# Tuning a nanobody against an NTF2 family protein

The target was a nuclear transport factor 2 (NTF2) family protein from a Solirubrobacterales bacterium, possibly a single domain of it.

Target sequence: MSGTEIVMPEIGNNSPRQAWLRDFNIAFIEGEIDRTLGFVAEDITWELVGEGTIEGREGMRAWLQSMAGKTARKVEFHHFITHGRTAAVNGSYEMESGSKFEFCDIYEFTSAASDSPIVNYTSYVVRIQKEE

Starting nanobody: QVQLVESGGALVQPGGSLRLSCAASGFTSGPLVMRWYRQAPGKEREWVAGMEKLFGEISYEDSVKGRFTISRDDARNTVYLQMNSLKPEDTAVYYCNVISAREYWGQGTQVTVSS

In silico complex, binder last:
């Protein structure tokens, strides 16, 4: 269990994919490794645009283990937008060091089913305030 | 295909400095997580320093803070560990570790701090 403060927008009862993504993001932030991996395809690709890529469920497992539940002080989610086999989620996060970021994550799923796993996960991250 | 090759380990006197390098090859894109570990004789391998790109975090084990600096040359896909003010307790085999499709380890480079 992490000490991360998580701020979520209201997600309506008629938005099952958005609720699914909320659950994924909470599991990810809280470092619940097996639960997080249950949301992703075996051959998932996670790209941090301009920086690098984590490949496969096993690569993601290794990353989650390396972060050991100490990722951010606060994560605030702004929007969950879903359409068919794609989704976008944006927000901001702040590290214990005081560094602040805005992000937009793009998801592609294996199908349009509301519980199909993530096969492509693309993160655009912009630093807002530099640590001094 | 993926290879991590550490270099720069040497015998050095207390108070001295060394720079370790870890050259990474065989990646289709750069890894997001890079770490240094060390293993002293008769002890378990321990984490020393790490950097990761999602949160921009650079972190150090308490006993090396202020003395060691991890850095990266993205163009050469190489990770460095600058070690200053070396102490006898820093004597160990130092290992490079990266995470991409999976976790990869180098073979290690020996650092010995002795008068």
């Amino acid at each position: 269990m992490s000490g991360t403060e998580i701020v979520m927008p209201e997600i309506g009862n008629n938005s099952p994919r958005q609720a699914w993504l909320r659950d994924f993001n909470i599991a990810f932030i809280e470092g619940e490794i097996d639960r997080t991996l249950g949301f992703v395809a075996e051959d998932i690709t996670w790209e941090l645009v301009g920086e690098g890529t984590i490949e496969g469920r096993e690569g993601m497992r290794a990353w989650l283990q390396s972060m050991a539940g100490k990722t951010a002080r606060k994560v605030e989610f702004h929007h969950f937008i879903t359409h068919g086999r794609t989704a976008a989620v944006n927000g901001s996060y702040e590290m214990e060091s005081g560094s602040k970021f805005e992000f937009c994550d793009i998801y592609e799923f294996t199908s349009a089913a509301s519980d199909s796993p993530i096969v492509n996960y693309t993160s655009y991250v912009v630093r807002i305030q530099k640590e001094e | 295909q993926v290879q991590l090759v550490e270099s720069g380990g040497a015998l050095v006197q207390p108070g001295g400095s060394l720079r370790l390098s870890c050259a990474a090859s065989g990646f289709t894109s750069g890894p997001l997580v890079m770490r240094w570990y060390r293993q002293a004789p008769g002890k378990e391998r321990e984490w020393v320093a790490g950097m990761e790109k999602l949160f921009g975090e650079i972190s150090y084990e308490d006993s090396v803070k202020g003395r060691f600096t991890i850095s990266r040359d993205d163009a050469r896909n190489t990770v460095y560990l600058q070690m200053n003010s070396l102490k006898p307790e820093d004597t160990a085999v130092y290992y490079c570790n990266v995470i991409s499709a999976r976790e990869y380890w180098g073979q290690g480079t020996q650092v010995t701090v002795s008068s």

The site combined strands, bearing target Leu48, Glu51 to Glu55 and Phe101, with a helical stretch that included Ala62, Trp63, Ser66 and Met67. All structures and binding effects described here were predicted by computation, not measured. Residues are numbered sequentially along each chain, not by an antibody scheme. Each variant was compared with its parent, the best design up to that point.

## S59E

Binder Ser59, in CDR2, had no consistent contact with the target. Computed binding went down with glutamate in its place. The variant could not be placed reliably, so contacts offered no explanation.

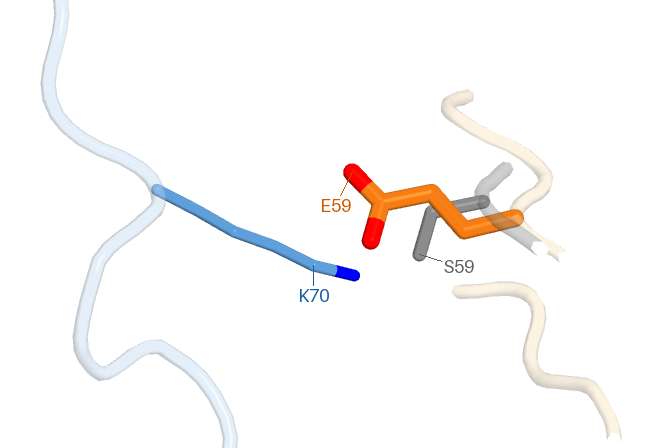
S59E near target Lys70, with the old side chain gray, the new one orange and target residues blue. In every panel, a dashed line is a polar contact in that particular model; a bond that most other predictions lack is treated as absent in the text.

## E52T, F55W and R102E

In the binder's CDR2, Glu52 lay against target Met67, and Phe55 against Met67, Tyr93 and Met95. Arg102, in CDR3, grazed target Gly59. The triple variant was predicted to bind much worse, and its position was uncertain. Tryptophan may have been too bulky, but no single substitution could be blamed.

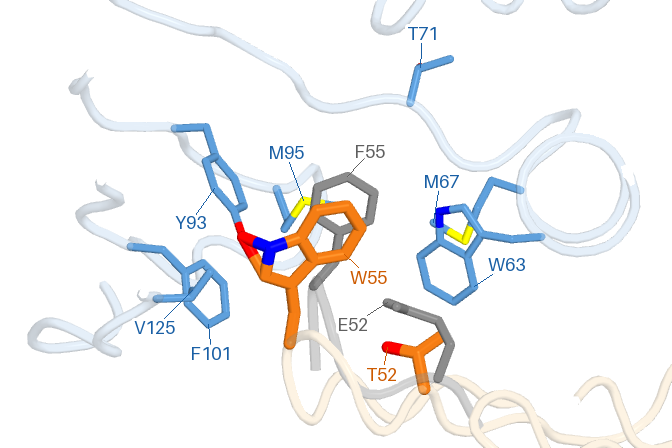
F55W and E52T with target residues including Trp63, Met67, Tyr93 and Met95.

## L54I

Binder Leu54, in CDR2, nestled against target Trp46, Leu48 and Trp63, with a backbone hydrogen bond to Tyr93. Isoleucine was predicted to be harmful. It kept all those contacts, so they did not explain the loss; perhaps branching nearer the backbone fitted this parent less well.

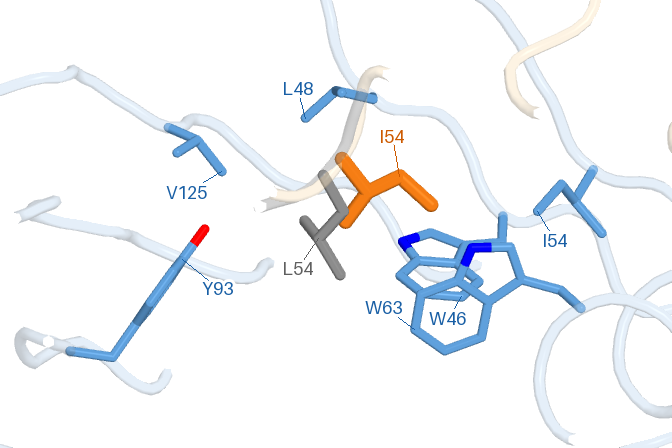
L54I among target Trp46, Leu48, Trp63 and Tyr93.

## L54F

Next, phenylalanine replaced the same leucine beside target Trp46, Leu48 and Trp63. The modelled interface deteriorated. No dependable binding mode emerged, possibly because a rigid ring needed more room than these neighbours left.

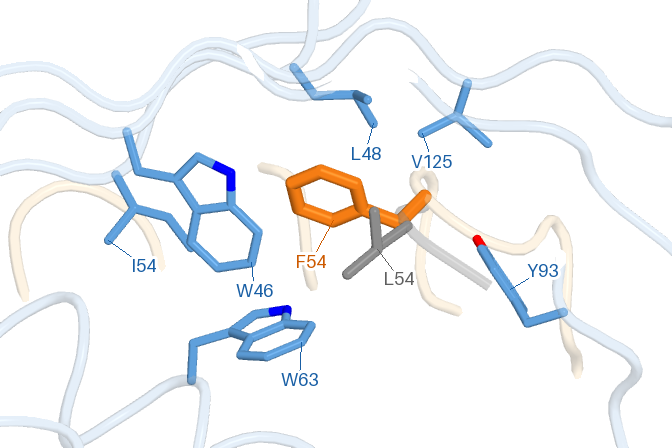
L54F with target Trp46, Leu48, Trp63 and Tyr93.

## L32S

Binder Leu32, in CDR1, covered target Trp46, Leu48, Glu51, Gly52 and Ile54. With serine there, computed binding fell sharply and the nanobody had no well-defined placement. A small polar side chain probably left this largely nonpolar patch uncovered.

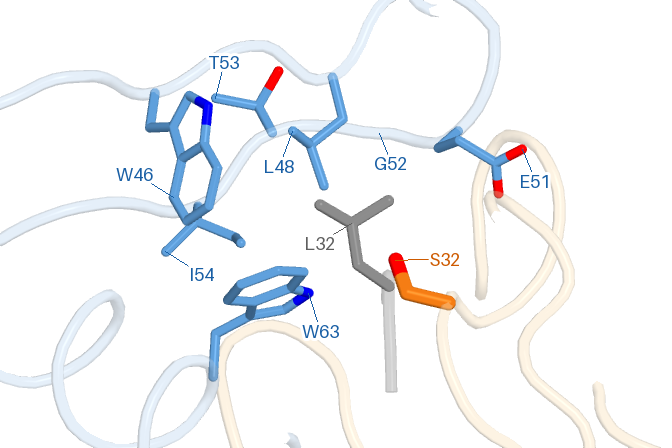
L32S beside target Trp46, Leu48, Glu51, Gly52 and Ile54.

## A101R

Binder Ala101, in CDR3, rested against target Glu55. The arginine variant was predicted to bind worse, although it kept that contact and added a salt bridge and a backbone-to-backbone hydrogen bond with Glu55. Immobilizing and partly dehydrating a long charged side chain may have cost more than these bonds returned.

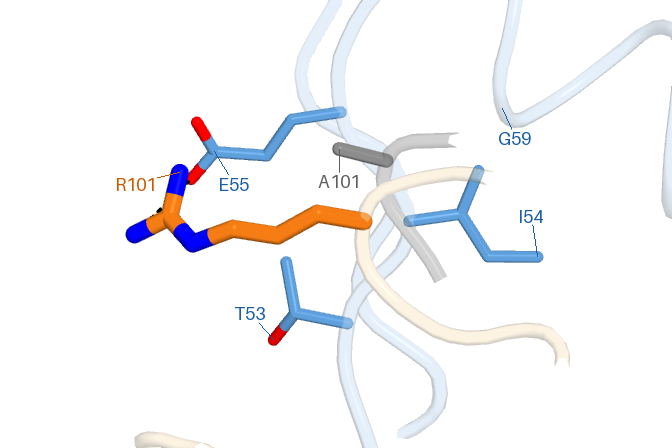
A101R near target Thr53, Ile54 and Glu55.

## L32D

Here aspartate replaced binder Leu32 over the strand patch around target Leu48 and Ile54. The substitution was predicted to be very harmful, leaving the complex without a trustworthy arrangement. Like serine, aspartate offered little nonpolar surface, and its charge may also have repelled target Glu51.

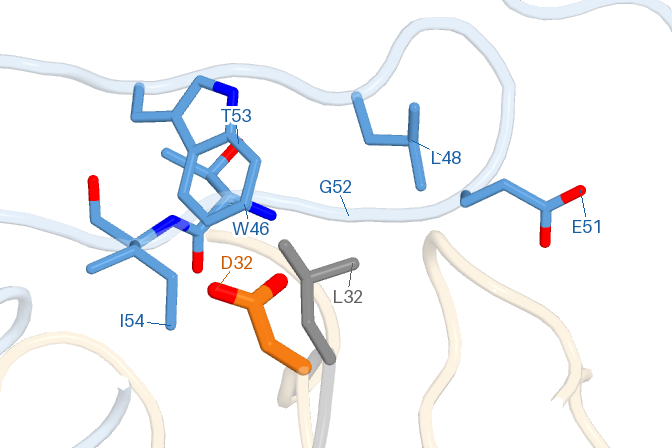
L32D, laid onto the parent's pose, with target Trp46, Leu48, Glu51 and Ile54.

## I99L

Binder Ile99, in CDR3, leaned on Ala62 and Trp63 of the target helix. Leucine lowered computed binding. It touched the same residues, and binder Phe55 even gained a backbone hydrogen bond to target Arg127, so the contacts left the decline unexplained.

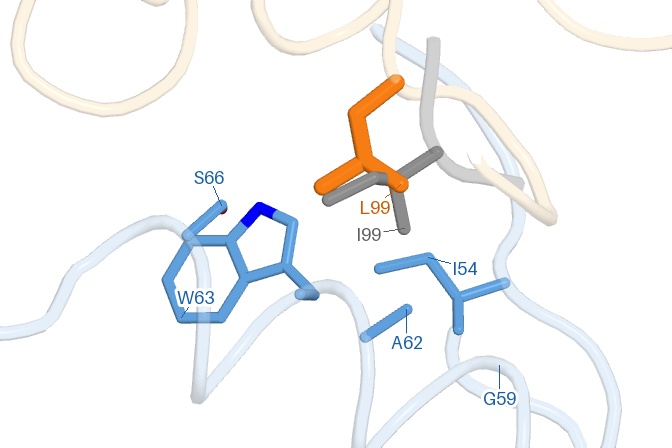
I99L beside target Ala62, Trp63 and Ser66.

## P31L, L54A and S59E

Binder Pro31, in CDR1, and Ser59 had no lasting target contacts, while Leu54 sat against target Trp46, Leu48 and Trp63 and hydrogen-bonded to Tyr93. With all three substituted, the modelled interface improved, and this variant became the parent.

Leu31 brushed target Glu51, Ala54 lightly touched target Leu48, Glu51 and Phe101, and Glu59 reached target Lys70. Elsewhere, binder Val33 met target Ser66, and Phe55 gained a backbone hydrogen bond to Arg127. Binder Leu32 lost contact with target Leu48, and Phe55 with Met95.

These scattered changes suggested that the loops had resettled. Credit could not be assigned to any one substitution, and S59E alone had been predicted to be harmful.

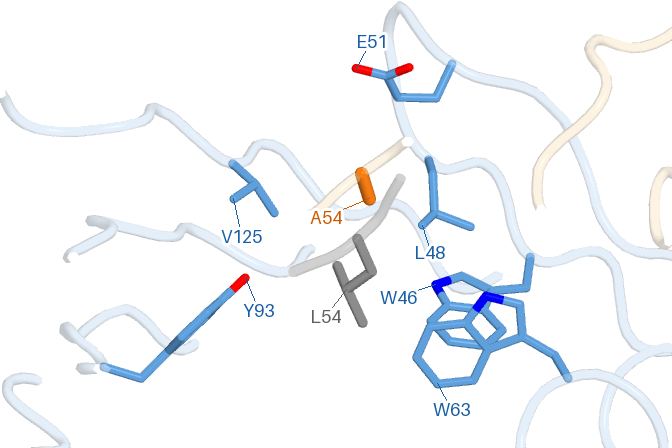
L54A with target residues including Trp46, Leu48, Glu51 and Trp63.

## G30A

Binder Gly30, in CDR1, skimmed target Glu51 and Gly52. Adding a methyl group sent computed binding steeply down, and the docking became unreliable. The loop may have needed glycine's unusual backbone angles or its ability to approach the strand closely.

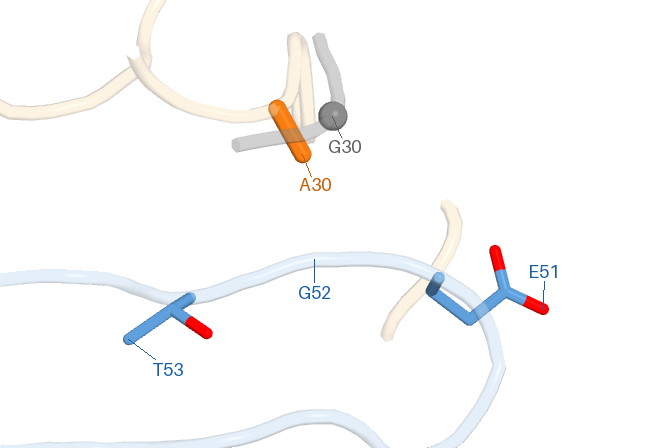
G30A next to target Glu51, Gly52 and Thr53.

## I99F

Phenylalanine was tried in place of binder Ile99, which faced the helix at target Ala62. This variant was predicted to bind far worse and found no convincing orientation. Taken with the leucine result, that suggested a space sensitive to both shape and size.

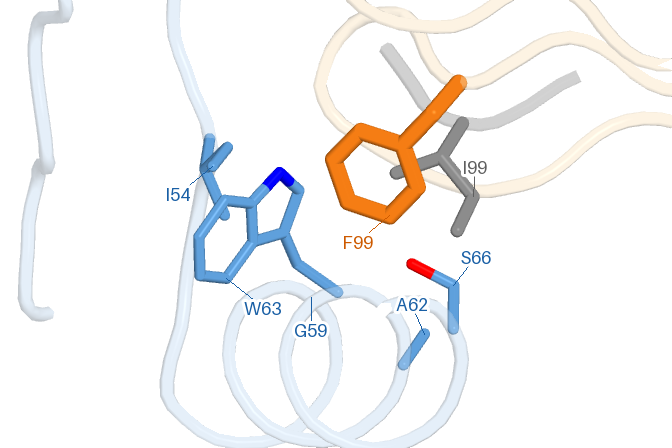
I99F near target Ala62, Trp63 and Ser66.

## R102Y

Binder Arg102 made only glancing contact with target Glu55 and Gly59. With tyrosine, the modelled interface deteriorated badly, and no placement was credible. Such light contacts did not account for the drop. Arginine may have complemented the acidic target Glu55 and Glu58 at a distance, an idea consistent with the earlier variant containing R102E.

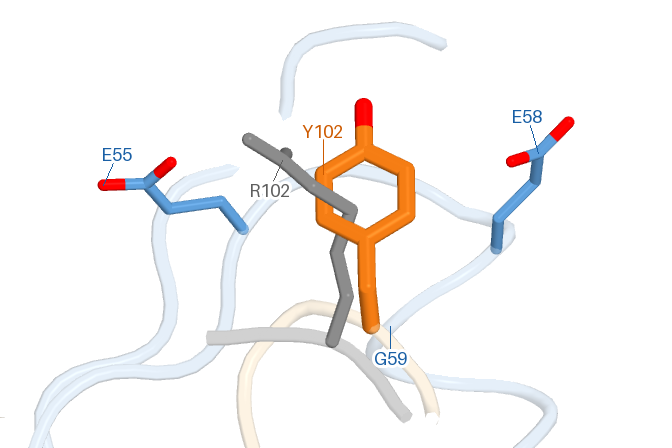
R102Y, laid onto the parent's pose, with target Glu55, Glu58 and Gly59.

## A54I

The parent's Ala54 only just reached target Leu48, Glu51 and Phe101. Computed binding went up with isoleucine, and the substitution was carried forward. Ile54 fitted against target Leu48, Glu51 and Val125, while binder Leu32 regained its contact with Leu48.

The larger side chain probably filled space that alanine had left empty. Isoleucine had been predicted to be harmful in the starting design, but there it replaced leucine and faced target Trp46 and Trp63. A residue's value depends on what it replaces and on its surroundings.

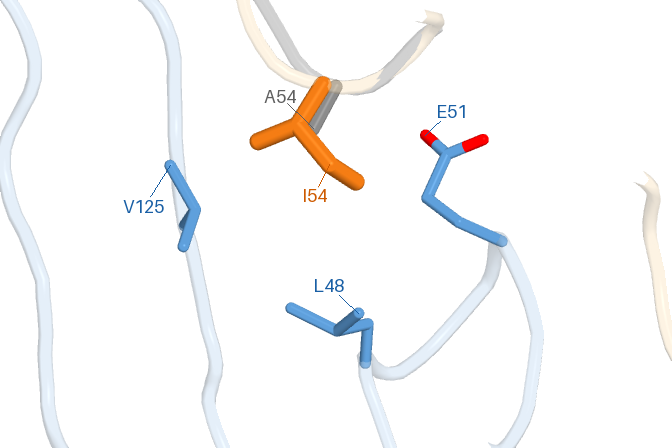
A54I with target Leu48, Glu51 and Val125.

## F55N

In this parent, binder Phe55 lay among target Trp63, Met67, Tyr93, Met95 and Phe101, with its backbone bonded to Arg127. Asparagine was predicted to weaken binding. It added a hydrogen bond to Tyr93, and binder Glu57 settled against Met95, but position 55 lost Trp63 and Met67. The polar bond apparently could not replace a ring's coverage of this hydrophobic pocket.

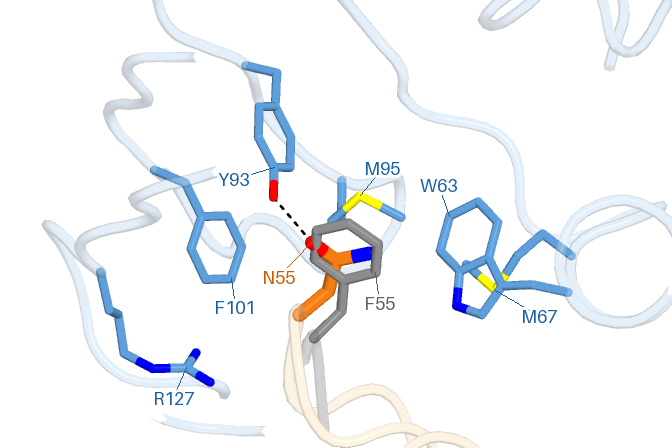
F55N among target Trp63, Met67, Tyr93, Met95, Phe101 and Arg127.

## E57L

Binder Glu57, in CDR2, was in faint contact with target Met95 and Ser97. Leucine was predicted to be helpful, making this variant the new parent. Leu57 lay against target Lys70, plausibly along the hydrocarbon part of its side chain. Removing a charge without an obvious partner may also have contributed.

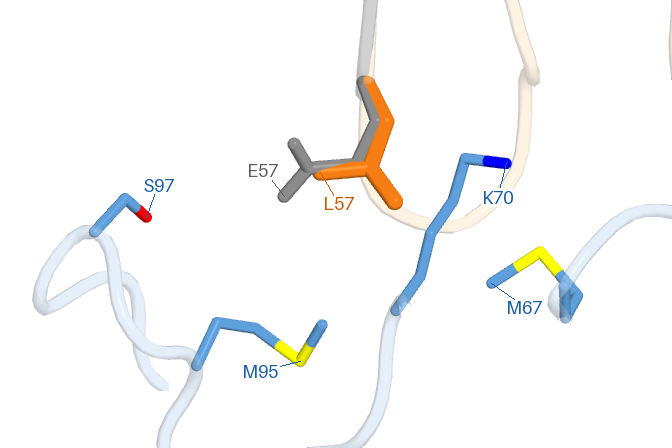
E57L near target Met67, Lys70, Met95 and Ser97.

## A101K

Binder Ala101 now touched target Glu55 and formed backbone-to-backbone hydrogen bonds with Thr53 and Glu55. The lysine variant was predicted to bind worse. It preserved those interactions and added a salt bridge to Glu55. As with arginine, an ion pair here seemed not to repay the cost of a long, flexible side chain.

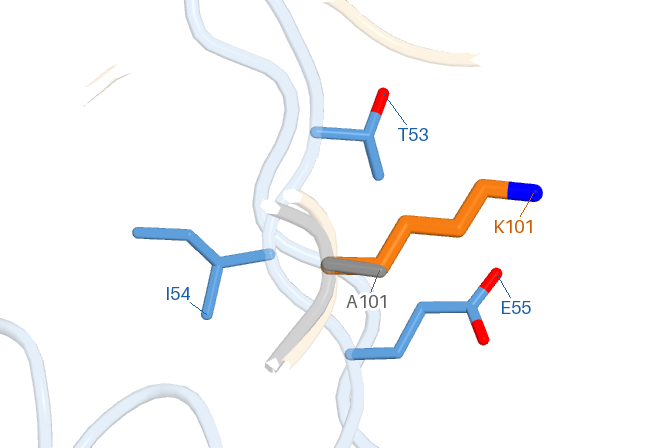
A101K alongside target Thr53, Ile54 and Glu55.

## The resulting design

The best design overall was the E57L variant, which differed from the start by P31L, L54I, E57L and S59E. It was predicted to bind far better than the starting nanobody, with a confidently modelled interface.

Final nanobody: QVQLVESGGALVQPGGSLRLSCAASGFTSGLLVMRWYRQAPGKEREWVAGMEKIFGLIEYEDSVKGRFTISRDDARNTVYLQMNSLKPEDTAVYYCNVISAREYWGQGTQVTVSS

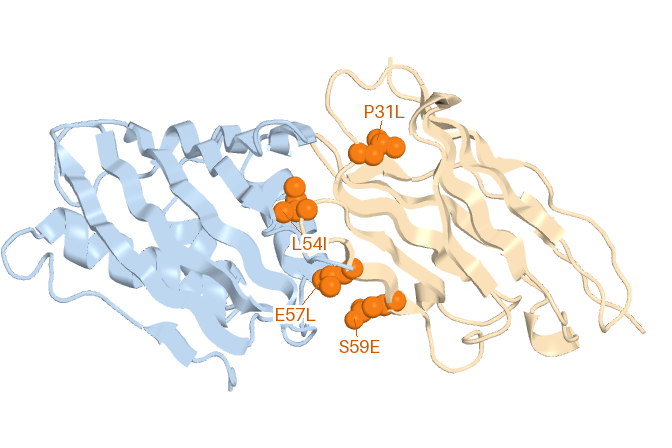
The whole final complex, with the target pale blue, the binder pale orange and side chains that differ from the start as orange spheres.

## What this target wants from a binder

The predictions favored nonpolar coverage of the strands. Binder Leu32 lay over target Leu48 and Ile54, and binder Ile54 met Leu48 and Val125, though isoleucine was preferred only over alanine in the altered background. Facing the helix, they favored Phe55 against target Trp63 and Met67, and the branched Ile99 against Ala62.

Around this core, the preferred model had binder Leu57 against target Lys70, with salt bridges from Glu59 to Lys70 and from Lys53 to target Glu51. Binder Ser29 hydrogen-bonded to the backbone of target Thr53, and the small Ala101 paired its backbone with Thr53 and Glu55.

The predictions argued for keeping binder Gly30 and Arg102. They disfavored small polar residues at binder positions 32 and 55, phenylalanine at 54 and 99, and long basic side chains at 101. Overall, they favored well-fitted hydrophobic side chains over extra hydrogen bonds or salt bridges.